Editing a minibinder against ferrous iron transport protein A

The target was ferrous iron transport protein A from Saprospirales: MNTLTTTTAFKGVVSSTPPNNIISHFTNDQVAGKLMSMGVLPGSRIELIRKAPLGGGWYVRVDRQIIALRKEELDCIVTQKW

The starting minibinder was: SPELEMVRKIIVLVIVRRASKEPSREELLEIAVDAATKALRWAAVNGIEVSKEDAREIVRMIRREMKRLLGRYAKYLIEESDVDRILRRAEKLL

Structure prediction before any mutation:
């Protein structure tokens, strides 16, 4: 079981082909509710783009939109490569 | 089954989040493709084998949930004749 983590982002030093990370599930029900209301769903494609400045969290692409997620929210997303 | 319940949950969430108040047929087709794509991706990453007929049944489930959730408001709904087209489009997006 893989999570979408900073390790994946840092191992993914700029690449010509971003990894296909598909959201499998969430590890926290309250966070899941917020994420799903933002369009972050099981089966969505998610990519880590970069860390936001000044501790602002992370910019991620979920399907076709860019969303800013806090580290605590990002840590709740479990992904698998496909 | 728990797998089927998760697929239904994904379908319902896509419909509820994306459907406008009075969705057009084209809007519903796009939503159906999105729901099918997400359900099939979810199954694949969780090691769930989905036969072609299972995939068609997932699309039929989307049609049923759309009727349940939107049938009072939508002028047009997805027909059985749309099932294979929706599945083909979803498969291209996987």
């Amino acid at each position: 079981m893989n999570t979408l983590t900073t390790t994946t982002a840092f191992k993914g030093v700029v690449s010509s082909t971003p990894p296909n990370n598909i959201i499998s599930h969430f590890t926290n029900d309250q966070v899941a509710g917020k994420l799903m209301s933002m369009g972050v769903l099981p089966g969505s494609r998610i990519e880590l783009i970069r860390k936001a400045p000044l501790g602002g969290g992370w910019y991620v692409r979920v399907d076709r939109q860019i969303i800013a997620l806090r580290k605590e929210e990002l840590d709740c997303i479990v992904t698998q490569k496909w | 089954s728990p797998e089927l319940e998760m697929v239904r949950k994904i379908i319902v969430l896509v419909i509820v989040r994306r459907a406008s108040k009075e969705p057009s047929r084209e809007e519903l087709l796009e939503i159906a493709v999105d729901a099918a794509t997400k359900a099939l991706r979810w199954a694949a990453v969780n090691g769930i084998e989905v036969s072609k007929e299972d995939a068609r049944e997932i699309v039929r489930m989307i049609r049923r949930e759309m009727k349940r959730l939107l049938g009072r408001y939508a002028k047009y709904l997805i027909e059985e004749s749309d099932v294979d087209r929706i599945l083909r489009r979803a498969e291209k997006l996987l």

Nothing was tested at the bench; all structures and effects on binding are a model's predictions.

The first step was L13E, in the binder's helix 1, and the variant was predicted to perform on par with the starting design. Neither the leucine nor the negatively charged glutamate version could be placed reliably on the target, so there were no contacts to compare. The start remained the incumbent, the best design so far, on which each new edit was made.

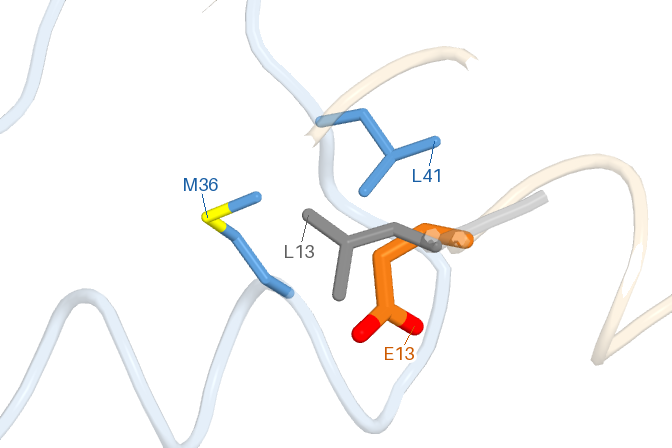
L13E is shown with target M36 and L41, with the old side chain gray, the new one orange and target residues blue. Each close-up shows one of several predicted models, with close polar atoms joined by dashes; some don't hold up in repeat predictions, and the text doesn't count them.

With A44M in helix 2 and L94I at the binder's C-terminus, the target was expected to be held about equally tightly. One edit lengthened a nonpolar side chain and the other moved a branch point. The binder still had no dependable position, and neither edit was kept.

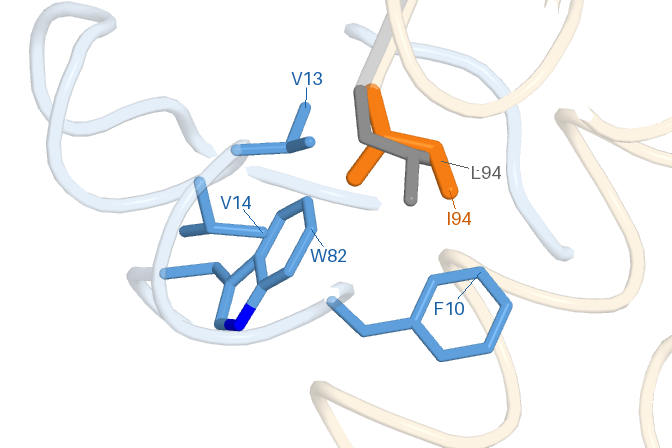
L94I is shown with target F10, V13, V14 and W82, with the old binder laid onto the new pose.

Modeled next were K38W in helix 2 and L94Q, which together appeared to impair binding. A positive charge gave way to a large aromatic ring, and the terminal leucine became polar. With both placements uncertain, contacts could not explain the decline.

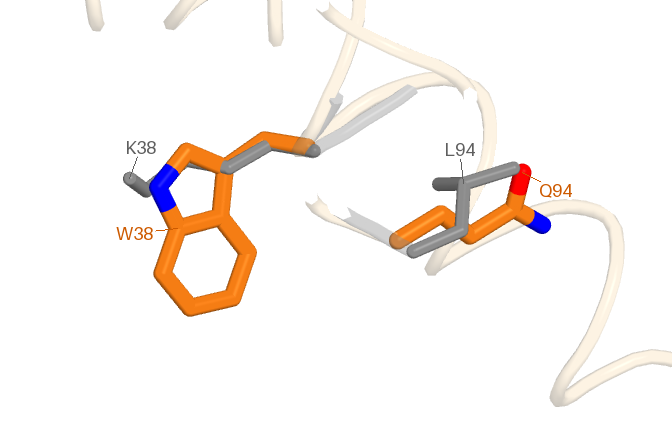
K38W and L94Q are shown with the old binder laid onto the new pose and no target residue close enough to draw.

With P2G in helix 1 and T37I in helix 2, the predicted grip on the target was far tighter than before. The binder now took up a defined position, although neither G2 nor I37 made steady contact with the target. The effect was probably indirect: glycine frees the backbone, while isoleucine suits a helix better than threonine and may improve internal packing. Neither edit could be credited alone, and both passed into the new incumbent.

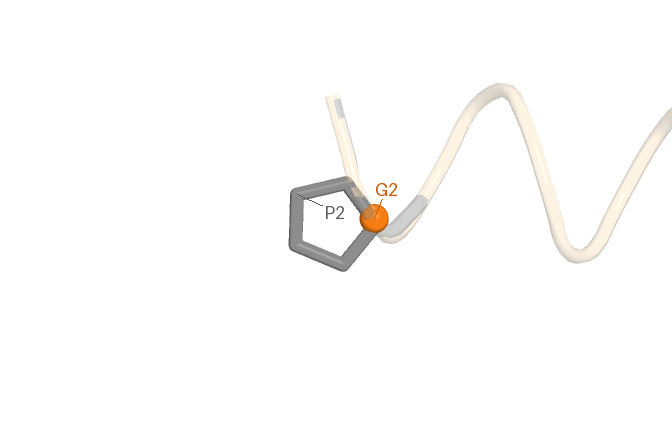
P2G is shown with the old binder laid onto the new pose and no target residue within drawing range.

As for M6E in helix 1 and W42F in helix 2, the binder ended up binding worse in the model. Its M6 had grazed target P42, whereas E6 made no lasting contact. Binder W42 had rested against target S24 and P42 and hydrogen-bonded to the S24 backbone; phenylalanine, whose ring has no donor, kept only P42. Binder N46 also lost a hydrogen bond to S24, although R41 gained packing on target G43. Weaker anchoring at S24 was a plausible cause, but the edits were not separated.

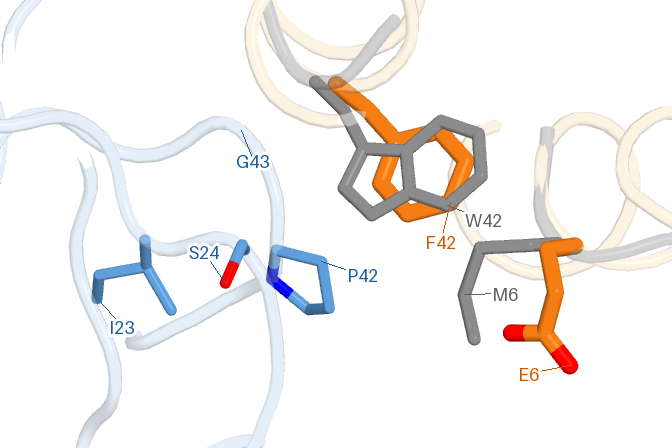
W42F and M6E are shown with target I23, S24, P42 and G43.

The variant carrying K9R in helix 1 and R41K in helix 2 was predicted to perform worse than the incumbent. Binder K9 had packed against target M36, which R9 only brushed. Binder K41 kept the arginine's contacts with target I22 and W82 and no longer sat close to the like charge of target R45, but the binder shifted. Preserving charge did not preserve the fit.

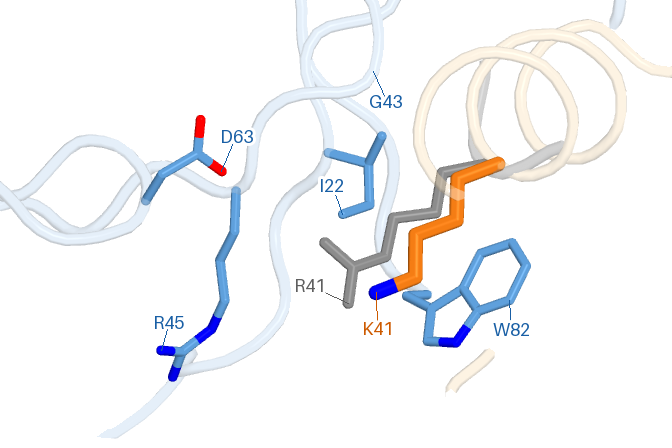
R41K is shown with target I22, G43, R45, D63 and W82.

With L40P in helix 2, the target was expected to be held far more weakly. The leucine had leaned on target L4, and the proline variant had no reliable placement. Proline lacks the backbone hydrogen that a helix needs for bonding, so it probably distorted the segment presenting binder R41 and W42.

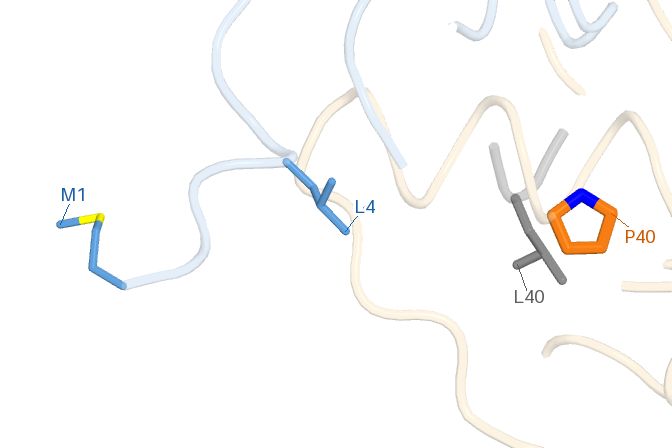
L40P is shown with target M1 and L4.

The next step modeled K52E in helix 3 with L94Q, and the pair appeared to impair binding severely. Binder K52 had no steady partner on the target, but L94 had nestled against target L4 and W82. The variant could no longer be positioned with confidence. Losing a nonpolar contact may have mattered, as may the charge reversal.

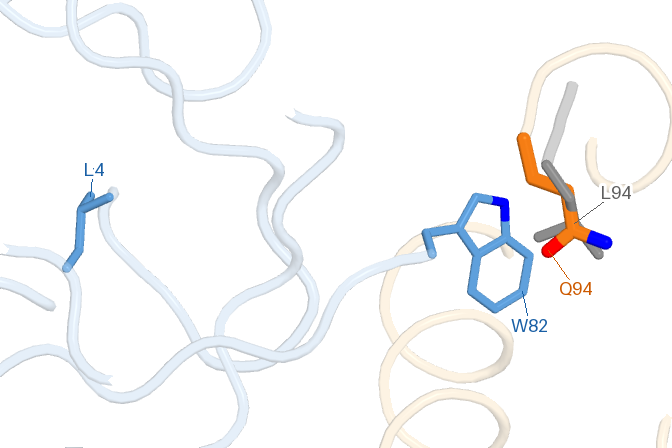
L94Q is shown with target L4 and W82.

The I10A variant's predicted grip was looser than the incumbent's. From helix 1, the isoleucine had packed against target P42, which alanine scarcely reached. This single edit suggested that the proline's nonpolar ring needed a sizeable hydrophobic partner here.

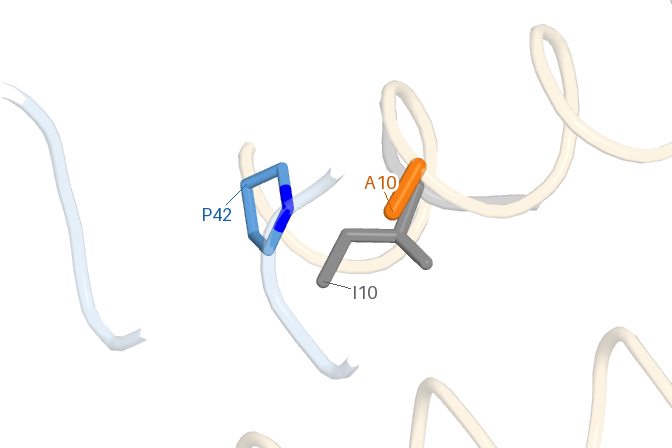
I10A is shown with target P42.

As for E91R in helix 4, the binder ended up with poorer computed binding. Neither glutamate nor arginine touched the target consistently, so the contacts left this result unexplained.

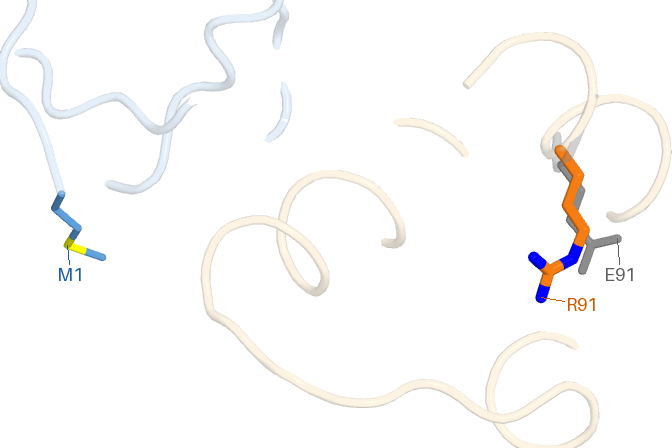
E91R is shown with target M1.

Against the target, the R41W variant was predicted to perform far worse than the incumbent. Binder R41 had lain against target I22 and W82 despite the nearby positive charge of target R45. Tryptophan removed that repulsion, yet the complex lost its defined arrangement. A rigid double ring may not have fitted where a slender, flexible chain did, and the earlier lysine variant gave no sign that slenderness alone was enough.

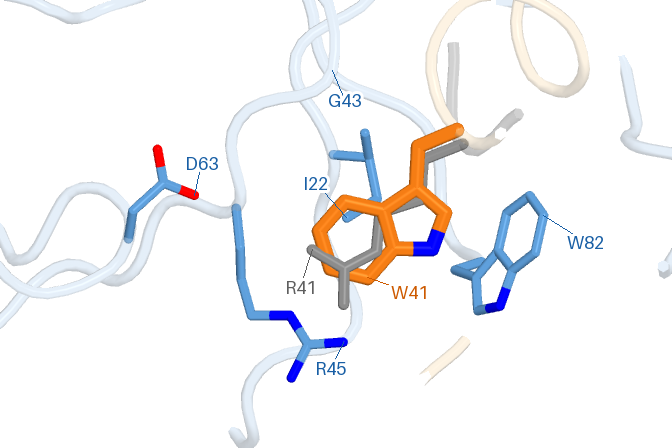
R41W is shown with target I22, G43, R45, D63 and W82.

Had K9N and W42K been adopted, the target would have been held far more weakly, according to the model. The edits shortened the binder side chain lying on target M36 and put a flexible, charged chain in place of the ring covering target S24 and P42. No trustworthy placement remained. Losing the ring was a likely contributor, though either edit could have done harm.

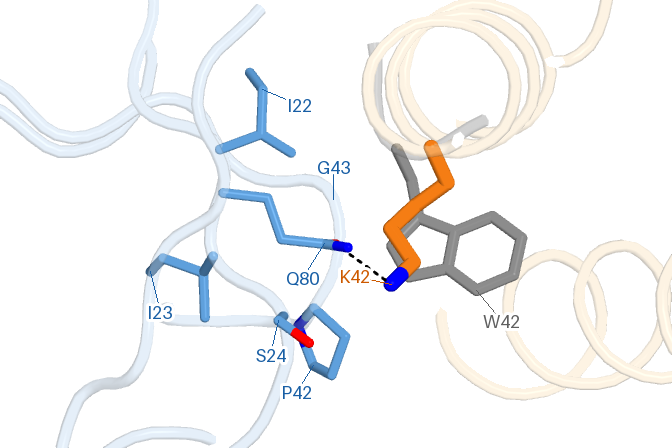
W42K is shown with target I22, I23, S24, P42, G43 and Q80.

When E91L was modeled, it appeared to impair binding. Unlike the glutamate, the leucine made glancing contact with target V13, and the binder shifted. Since both a positive and a nonpolar replacement had fared worse, E91 may have helped indirectly, through its charge or by stabilizing helix 4.

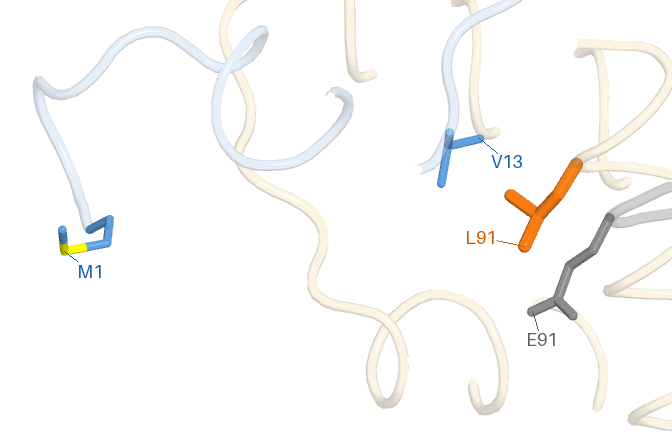
E91L is shown with target M1 and V13.

With L13N in helix 1 and D54E in helix 3, the modeled grip was tighter than before, and this variant became the incumbent. Binder N13 packed against target M36 and L41 just as leucine had, while position 54 made no steady contact in either form. The contacts therefore did not explain the gain or assign it to either edit, but they showed that a small polar amide could sit beside these nonpolar residues.

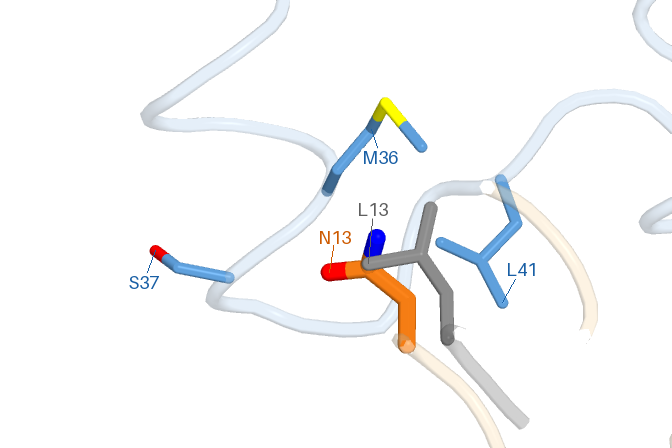
L13N is shown with target M36, S37 and L41.

As for R85E in helix 4, the binder was predicted to bind about as well as before. Neither side chain engaged the target steadily, consistent with a position that tolerated either charge. The edit was not carried forward.

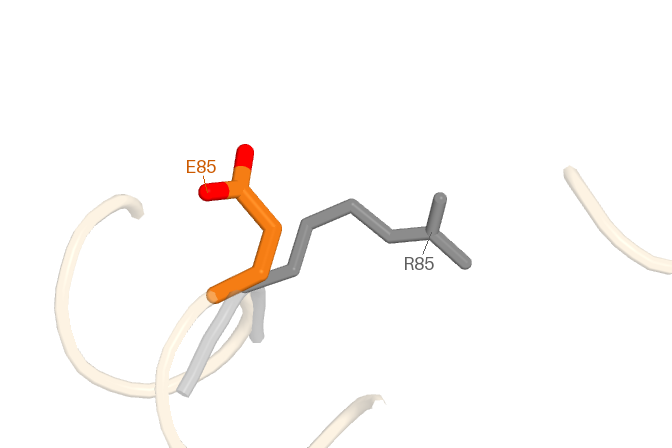
R85E is shown with no target residue near enough to draw.

The variant combining L93H, at the end of helix 4, with L94E was predicted to perform worse than the incumbent. Position 93 had no regular target contact either way, but binder L94 had packed against target W82, which glutamate merely skimmed. Binder R41 also left W82 while gaining a hydrogen bond to the backbone of target G43, and binder R18 came near the like charge of target R64. Reduced packing around W82 may have outweighed the new bond.

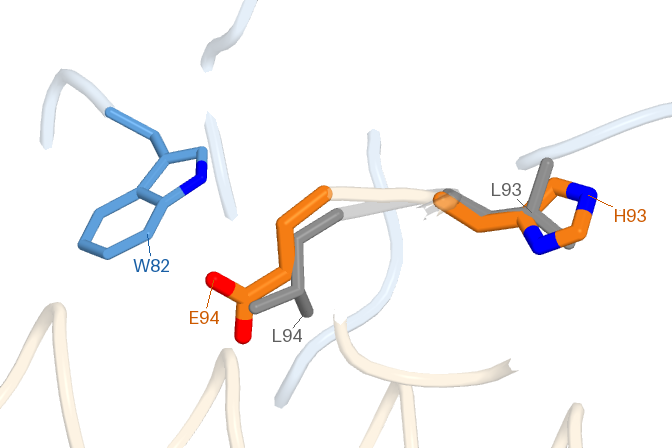
L94E and L93H are shown with target W82.

With V45S in helix 2 and L94Q, the target was expected to be held far more weakly. Binder V45 had fitted among target I22, S24, Q80 and W82, with L94 also on W82. Making both polar left the binder without a settled position, probably by removing hydrophobic cover from this patch. Every variant containing L94Q had fared worse, always alongside another edit, so V45S could not take the blame alone.

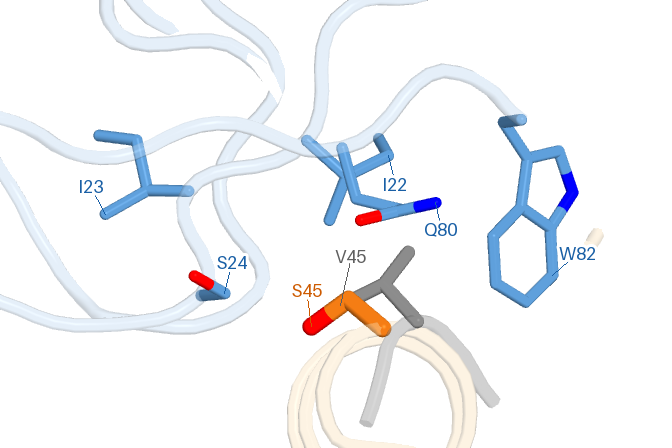
V45S is shown with target I22, I23, S24, Q80 and W82.

Modeled on its own, W42Y appeared to enhance binding greatly, and it entered the incumbent. Tyrosine stayed against target P42 but gave up tryptophan's packing and backbone hydrogen bond at target S24. Binder N46 now packed against S24, losing a hydrogen bond to it while having one to its backbone. Binder M6 gained contact with target M36, and binder K38 lost contact with target L41. The smaller ring may have let both helices settle more favorably. The similarly sized phenylalanine had been tried only with M6E in an earlier incumbent, so the value of tyrosine's hydroxyl remained uncertain.

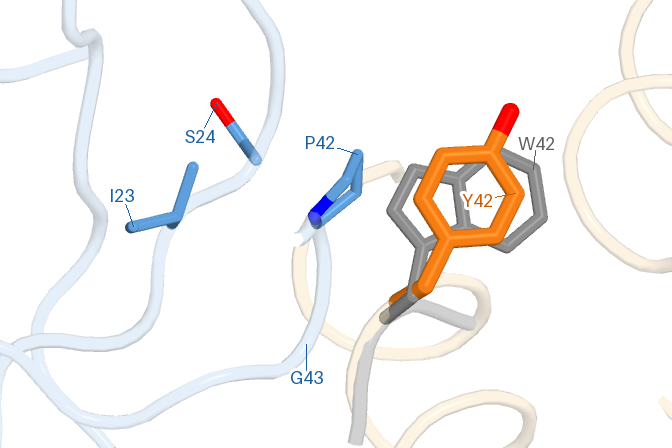
W42Y is shown with target I23, S24, P42 and G43.

With A44Y and N46Y, both in helix 2, the predicted grip was far looser than before. Binder A44 had sat against target W82, and N46 had packed against target S24 and bonded to its backbone. The variant could not be placed reliably, perhaps because one or both rings crowded spaces that suited short side chains.

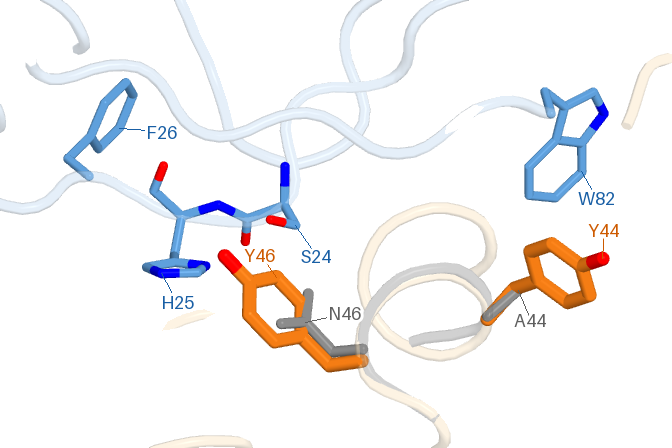
N46Y and A44Y are shown with target S24, H25, F26 and W82, with the variant laid onto the earlier design's pose.

The best design overall carried P2G, L13N, T37I, W42Y and D54E. It was predicted to bind far better than the start, with a confidently modeled interface. Its sequence was: SGELEMVRKIIVNVIVRRASKEPSREELLEIAVDAAIKALRYAAVNGIEVSKEEAREIVRMIRREMKRLLGRYAKYLIEESDVDRILRRAEKLL

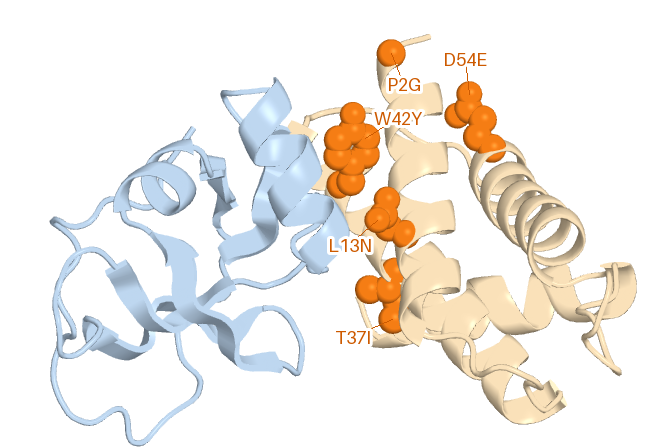
The whole final complex is shown with the target pale blue, the binder pale orange and side chains that differ from the start as orange spheres.

The predictions favored a binder that met this target with helices 1 and 2. On helix 1, they favored substantial nonpolar side chains at M6 and I10 over target P42, with M6 also reaching target M36, and accepted a neutral amide at N13 beside target M36 and L41. Binder R17 hydrogen-bonded to the backbone of target S37 and M38, though it was never varied.

On helix 2, the clearest preference was tyrosine over tryptophan at position 42, against target P42. The favored design also had a positive K38 forming a salt bridge with target D63, a long, flexible R41 across target I22, G43 and W82, compact nonpolar A44 and V45 at W82, and a short, hydrogen-bonding N46 at target S24. Support for positions 38, 44, 45 and 46 came only from contacts and paired edits.

Away from the interface, the predictions favored keeping G2 with I37, E54 alongside N13, and glutamate at 91. They disfavored proline within helix 2, shrinking I10, bulky rings at 41 or at 44 and 46 together, and the combinations that made V45 or L94 polar.